A leucine in a glycine-rich loop is the landmark of the binding site on this target, an Impact N-terminal domain-containing protein from Treponema. Facing it is a helical minibinder of 83 residues. All structures and binding effects described here are computed rather than measured.

Target sequence: MEVLTKYVKFEETIKGSRFLSELIPCSSQAQAREILKAQKAKYADATHVVHAFITGNGAEVKGMSDDGEPSGTAGRPALDVLSGRGCTNLILTITRWFGGTLLGTGGLVKAYGNGAKGVIAAANEEGAFQPLVAKRAFTFNADYSLLKPIKNLMESGNFHFWNVKEDFGTEVTLTGEIQADEYETFASKLKDLSNGKINL

Starting binder: SYEEKIKRLEKLLKEITEKHTRMIRIVREEGNLSEEKEEVVEKIKKVKKEIFRLAMLEDGKDFGKIGELAKEFFELYEKFLSL

A model of the two together, with the target as the first chain:
Amino acid sequence: MEVLTKYVKFEETIKGSRFLSELIPCSSQAQAREILKAQKAKYADATHVVHAFITGNGAEVKGMSDDGEPSGTAGRPALDVLSGRGCTNLILTITRWFGGTLLGTGGLVKAYGNGAKGVIAAANEEGAFQPLVAKRAFTFNADYSLLKPIKNLMESGNFHFWNVKEDFGTEVTLTGEIQADEYETFASKLKDLSNGKINL
Amino acid sequence: SYEEKIKRLEKLLKEITEKHTRMIRIVREEGNLSEEKEEVVEKIKKVKKEIFRLAMLEDGKDFGKIGELAKEFFELYEKFLSL
Repeated sequence: MEVLTKYVKFEETIKGSRFLSELIPCSSQAQAREILKAQKAKYADATHVVHAFITGNGAEVKGMSDDGEPSGTAGRPALDVLSGRGCTNLILTITRWFGGTLLGTGGLVKAYGNGAKGVIAAANEEGAFQPLVAKRAFTFNADYSLLKPIKNLMESGNFHFWNVKEDFGTEVTLTGEIQADEYETFASKLKDLSNGKINL
Repeated sequence: SYEEKIKRLEKLLKEITEKHTRMIRIVREEGNLSEEKEEVVEKIKKVKKEIFRLAMLEDGKDFGKIGELAKEFFELYEKFLSL
């Protein structure tokens, strides 16, 4: 399972119609919706802004739309190609400007499928896909006197963190994610530096 | 012939696309539209969407209905320009 790490685009013209395929990193269905809204505003003059997205560590959250193309001719072909790549945490948009020739149902399926294949090929060539790193959530409370030692531990270079947040109350609450195979070592070091008071 | 009808439809769709693109450009340049002009813009978008939906049907294109909607589109477009 791989994740998309940067923006990629691919463009082609088919019988006068422009098709712009874009892969955009995103981490949730809610974020995919926001990105799609921004794309539709950006390309307000386009005939269609079709999309497909995949999120979740197991690629378990998927969606798509035809955006006015005939049912099953645009979003489904795009999602099927995207699903065949073994990736997650992305939205694909395919923007079409009608160029004066009707492509028919078969032509549309082929055009949108080829757009998805083209942008995936570009993403592979640019090294835009990277392995999904398994992550494990943590949360703990720490006395303020331990905050500096904890930050030193976390910044030591031995651990990989994401979305670390500090919430200041009676104690500091730290939440975030750590690379899953580093969790037990981190937990052990936290226990040690807190004389057993911090237990993940 | 059916081929002649398709060619006329393609020409019609191209004209509708060009006028819609021009409308979007005008809206962006003006910025703040009157309520009446905003309503016309939304109607134009809805009519265009339905025209394209009908035009893309593979079985039994309703050229009559497409023609009715195209007339409505062009009338709304002229109204848009006049506001």

In the starting model, that leucine, target L102, meets binder L9, E10 and L13 from helix 1 and M56 from helix 2. Farther along helix 1, binder T21, I24 and R28 face the target stretch from A41 to D45. Binder F52 rests against target T47 and F98, and binder E58 hydrogen-bonds to target T105. Each variant is compared with the parent sequence, the best design so far.

## Variant 1: I6K

With I6K in place, predicted binding stays about level. The isoleucine, early in helix 1, has no steady target contact, whereas lysine reaches target L102. The added contact brings no clear benefit, so the parent sequence keeps I6.

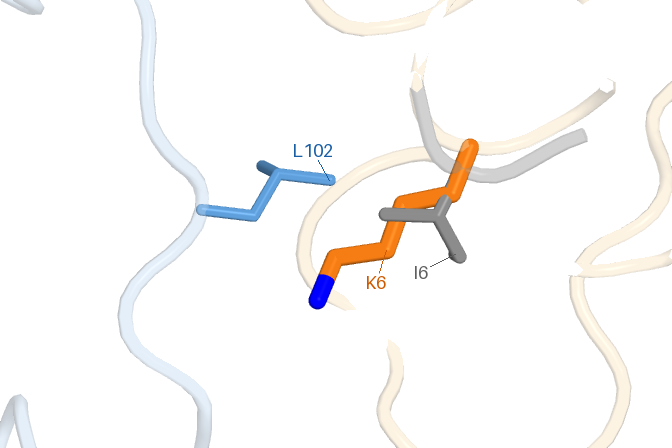
I6K beside target L102, with the old side chain in gray, the new one in orange and target residues in blue. In every panel, a dashed line is a polar contact in that particular model; some don't hold up in repeat predictions, and the text doesn't count them.

## Variant 2: R28W

Provided R28W is present, the binder's hold on the target is expected to loosen. Arginine donates hydrogen bonds to the backbone of target A41 and K42, while tryptophan finds no lasting partner. New packing elsewhere, of binder I24 on target D45 and binder E58 on target G104, apparently fails to compensate.

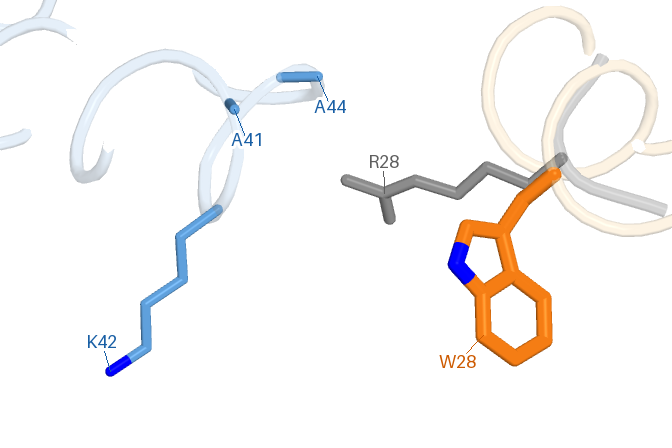
R28W with target A41, K42 and A44.

## Variant 3: I24M

With I24M, the modelled hold on the target loosens. Methionine keeps the isoleucine's contact with target A44 and adds D45, but binder R28, one helical turn away, loses its backbone hydrogen bonds. The longer side chain probably costs more by disturbing its neighbour than it gains by packing.

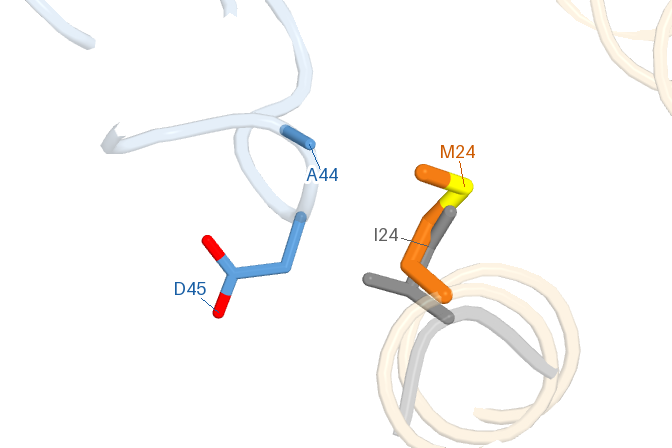
I24M with target A44 and D45.

## Variant 4: R28E

Where R28E is made, predicted affinity slips. A glutamate carboxylate cannot donate the hydrogen bonds that arginine offers target A41 and K42, and it makes no steady contact of its own. The bond from binder E58 to target T105 also disappears.

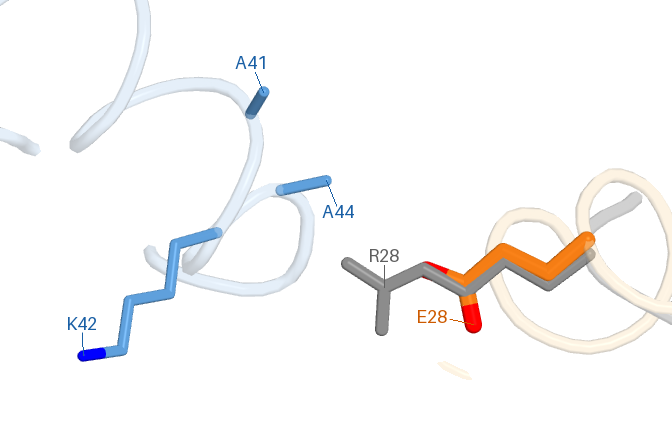
R28E near target A41, K42 and A44.

## Variant 5: E10L

All told, the E10L variant is predicted to bind more weakly. Glutamate lies along target G100, T101 and L102 and hydrogen-bonds to the L102 backbone. Leucine retains only the L102 packing, and binder L9 and L13 lose theirs on that residue. New contacts from binder L57 to target P70 and binder E58 to target G104 do not appear to cover the loss.

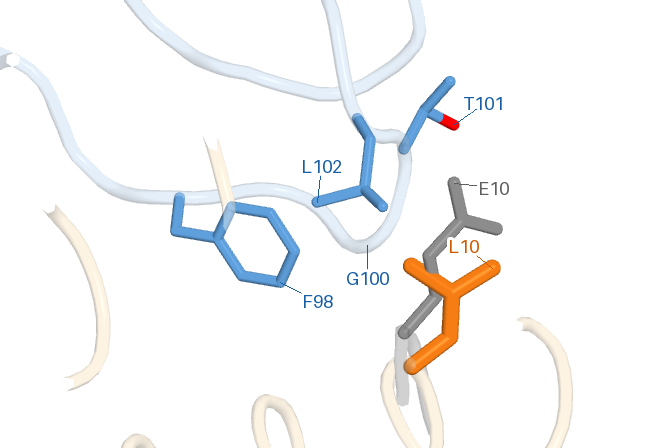
E10L with target F98, G100, T101 and L102.

## Variant 6: L13F

With L13F in place, predicted binding falls sharply. Leucine sits against target F98 and L102. The phenylalanine variant cannot be placed on the target with confidence, so its contacts are unknown, though a rigid ring may fit poorly in the leucine's space.

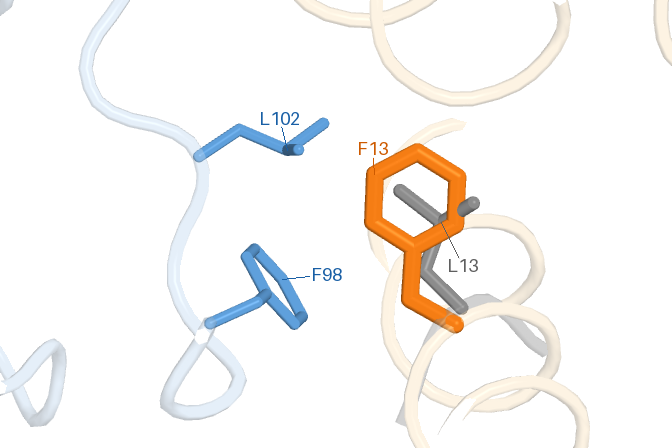
L13F with target F98 and L102.

## Variant 7: H20F

Provided H20F is present, the binder's hold is expected to tighten. The helix 1 histidine only grazes target A44, whereas phenylalanine packs against D45. Binder I24 also gains contact with D45, and binder E58 with target G104. The larger, nonpolar ring plausibly settles better against this target loop. H20F joins the parent sequence.

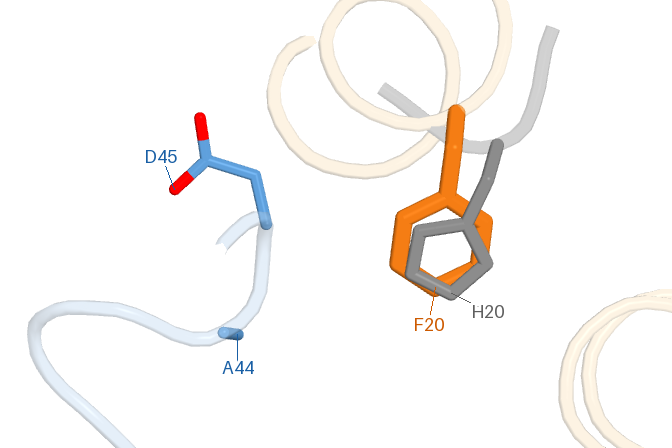
H20F with target A44 and D45.

## Variant 8: E58D

With E58D, the computed hold is essentially unchanged. In this binder loop, either acid packs against target G104 and T105 and hydrogen-bonds to both the backbone and side chain of T105. The shorter reach seems sufficient but offers no advantage, and E58 stays.

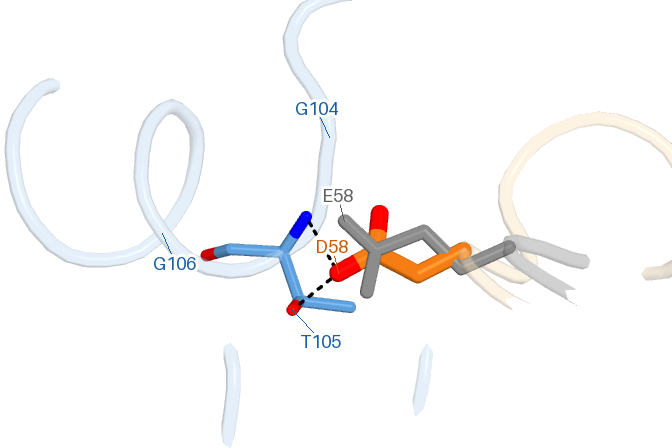
E58D with target G104, T105 and G106.

## Variant 9: E10T

Where E10T is made, predicted affinity drops steeply. Threonine touches target G100 but gives up T101 and L102, including the backbone hydrogen bond. Binder L13 also loses L102, although binder I6 gains it. Together with E10L, this suggests that position 10 needs both length and a polar tip.

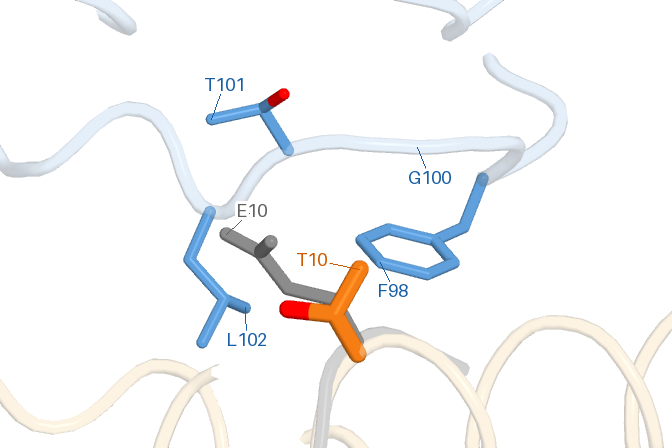
E10T with target F98, G100, T101 and L102.

## Variant 10: M56L

All told, the M56L variant is predicted to bind more strongly. Methionine, at the end of helix 2, contacts target P70, F98 and L102. Leucine keeps only P70, and binder E58 loses its packing on target G104 and T105. These contacts do not explain the improvement. M56L is carried forward.

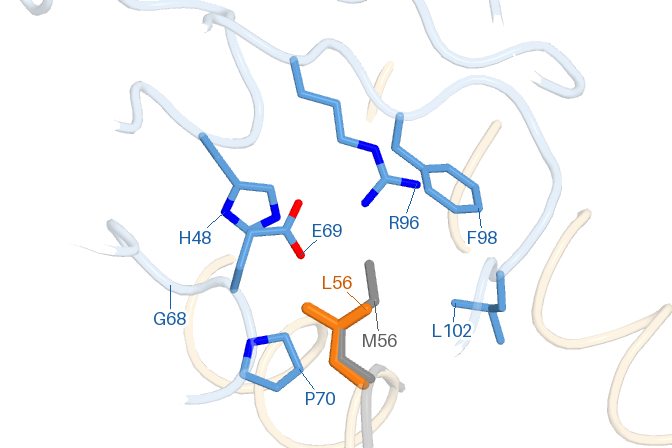
M56L with nearby target residues, including P70, R96, F98 and L102.

## Variant 11: L9N/K14Y

With L9N/K14Y in place, computed binding falls a long way. Asparagine gives up the leucine's contact with target L102. Tyrosine lies against target G100, where lysine merely brushed F98 and G99. Elsewhere, binder L56 gains target E69, and binder T21 loses a hydrogen bond to target D45. Removing nonpolar cover from L102 is a plausible cause, but neither helix 1 mutation is tested alone. Neither is kept.

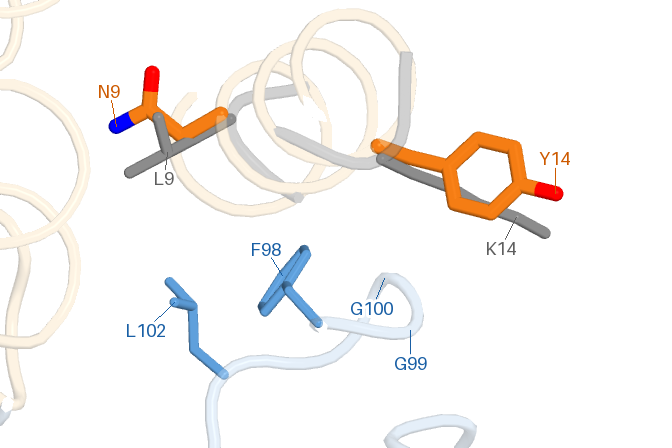
L9N/K14Y with target F98, G99, G100 and L102.

## Variant 12: L13G

Provided L13G is present, the binder's hold is expected to loosen greatly. Glycine removes the side chain that meets target F98 and L102, and it tends to destabilize helices. No reliable bound arrangement emerges. Since both a larger and a smaller residue fare badly, leucine's size and shape probably matter here.

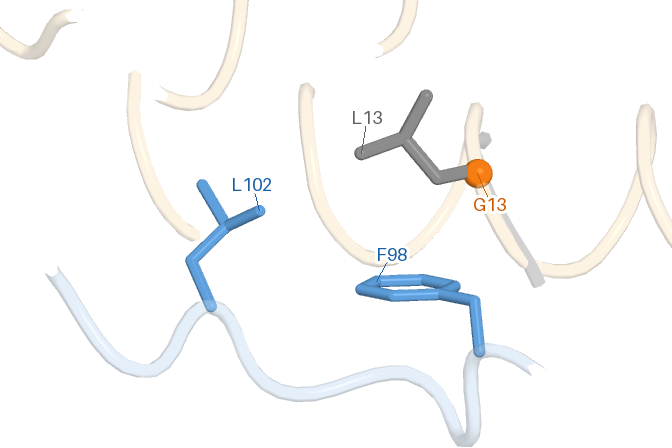
L13G with target F98 and L102.

## Variant 13: R28D

With R28D, the modelled hold loosens. Aspartate forfeits the hydrogen bonds to target A41 and K42 and forms nothing stable in their place. As with tryptophan and glutamate, the likely problem is the absence of a long, flexible donor.

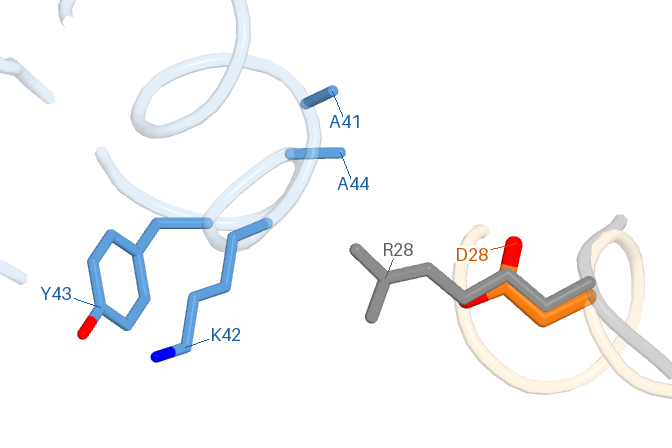
R28D with target A41, K42, Y43 and A44.

## Variant 14: E58D

Where E58D is made in the parent sequence that now carries M56L, predicted affinity is roughly preserved. Both acids again hydrogen-bond to the backbone and side chain of target T105, suggesting that the carboxylate matters more than the linker's length. E58 remains.

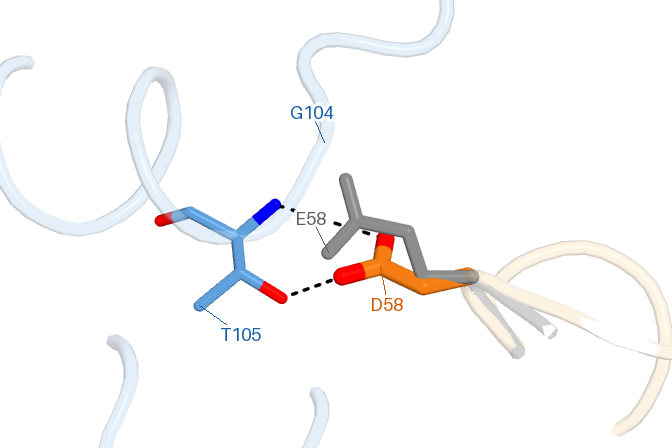
E58D with target G104 and T105.

## Variant 15: K14V/L56E

All told, the K14V/L56E variant is predicted to bind more strongly. Valine, like the lysine before it, only skims the loop around target F98. Glutamate keeps the leucine's contact with target P70, adds packing on L102 and L108, forms a salt bridge with R96 and hydrogen-bonds to the backbone of L103 and G104. These partners apparently outweigh the like charge of nearby target E69.

Binder K49 also gains packing on target D67 and G68 and a salt bridge to D67. Meanwhile, binder T21 loses target D45, and binder E58 loses its bond to the T105 backbone. The contacts make E56 an appealing explanation, but no variant separates the two mutations. Both enter the parent sequence.

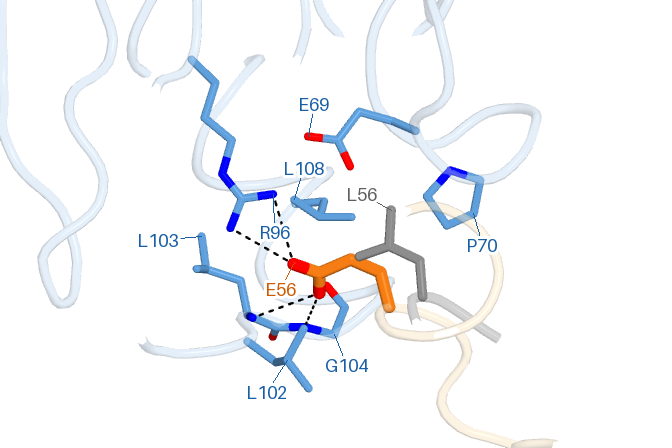
L56E with target E69, P70, R96, L102, L103, G104 and L108.

## Variant 16: E10Q

With E10Q in place, predicted binding stays about level. Glutamine reproduces the glutamate's packing on target G100, T101 and L102 and its bond to the L102 backbone. Reach and hydrogen bonding therefore seem more important here than charge. The parent sequence keeps E10.

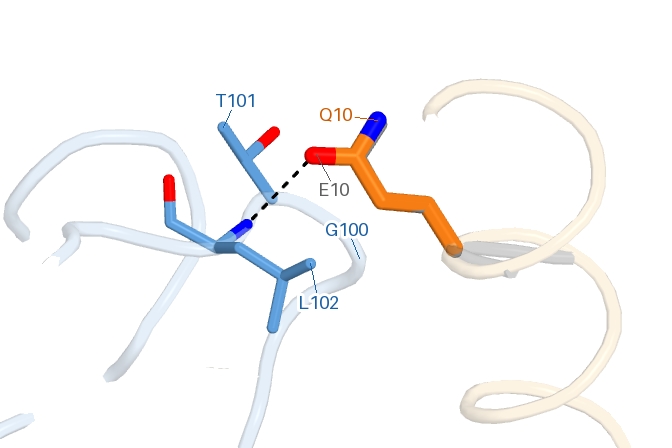
E10Q with target G100, T101 and L102.

## The resulting design

The best design carries K14V/H20F/M56E, with position 56 having passed through leucine. It is predicted to bind far better than the starting binder, and its interface is modelled with confidence.

Final binder: SYEEKIKRLEKLLVEITEKFTRMIRIVREEGNLSEEKEEVVEKIKKVKKEIFRLAELEDGKDFGKIGELAKEFFELYEKFLSL

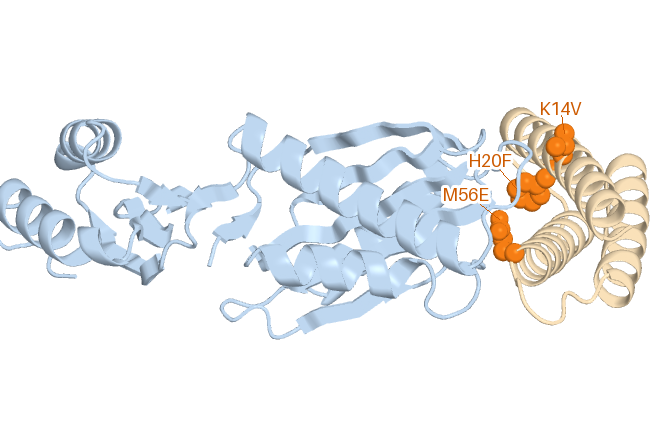
The final complex, with the target in pale blue, the binder in pale orange and the side chains that differ from the start as orange spheres.

## What the target wants

The predictions favor a binder that surrounds target L102 and F98 with nonpolar side chains while hydrogen-bonding to the loop's backbone. On the binder, that means leucine at 13, probably leucine at 9, and a long polar residue, glutamate or glutamine, at 10. Binder F52 also covers target F98, though it is never varied. Glutamate at 56, tested only alongside V14, pairs with target R96 and the nearby backbone, and either acid at 58 serves target T105.

Along target A41 to D45, the predictions favor phenylalanine at binder position 20, isoleucine at 24 and arginine as a hydrogen-bond donor at 28. They argue against phenylalanine or glycine at 13, short or nonpolar residues at 10, acids or tryptophan at 28, and added packing that costs a neighbour its hydrogen bonds.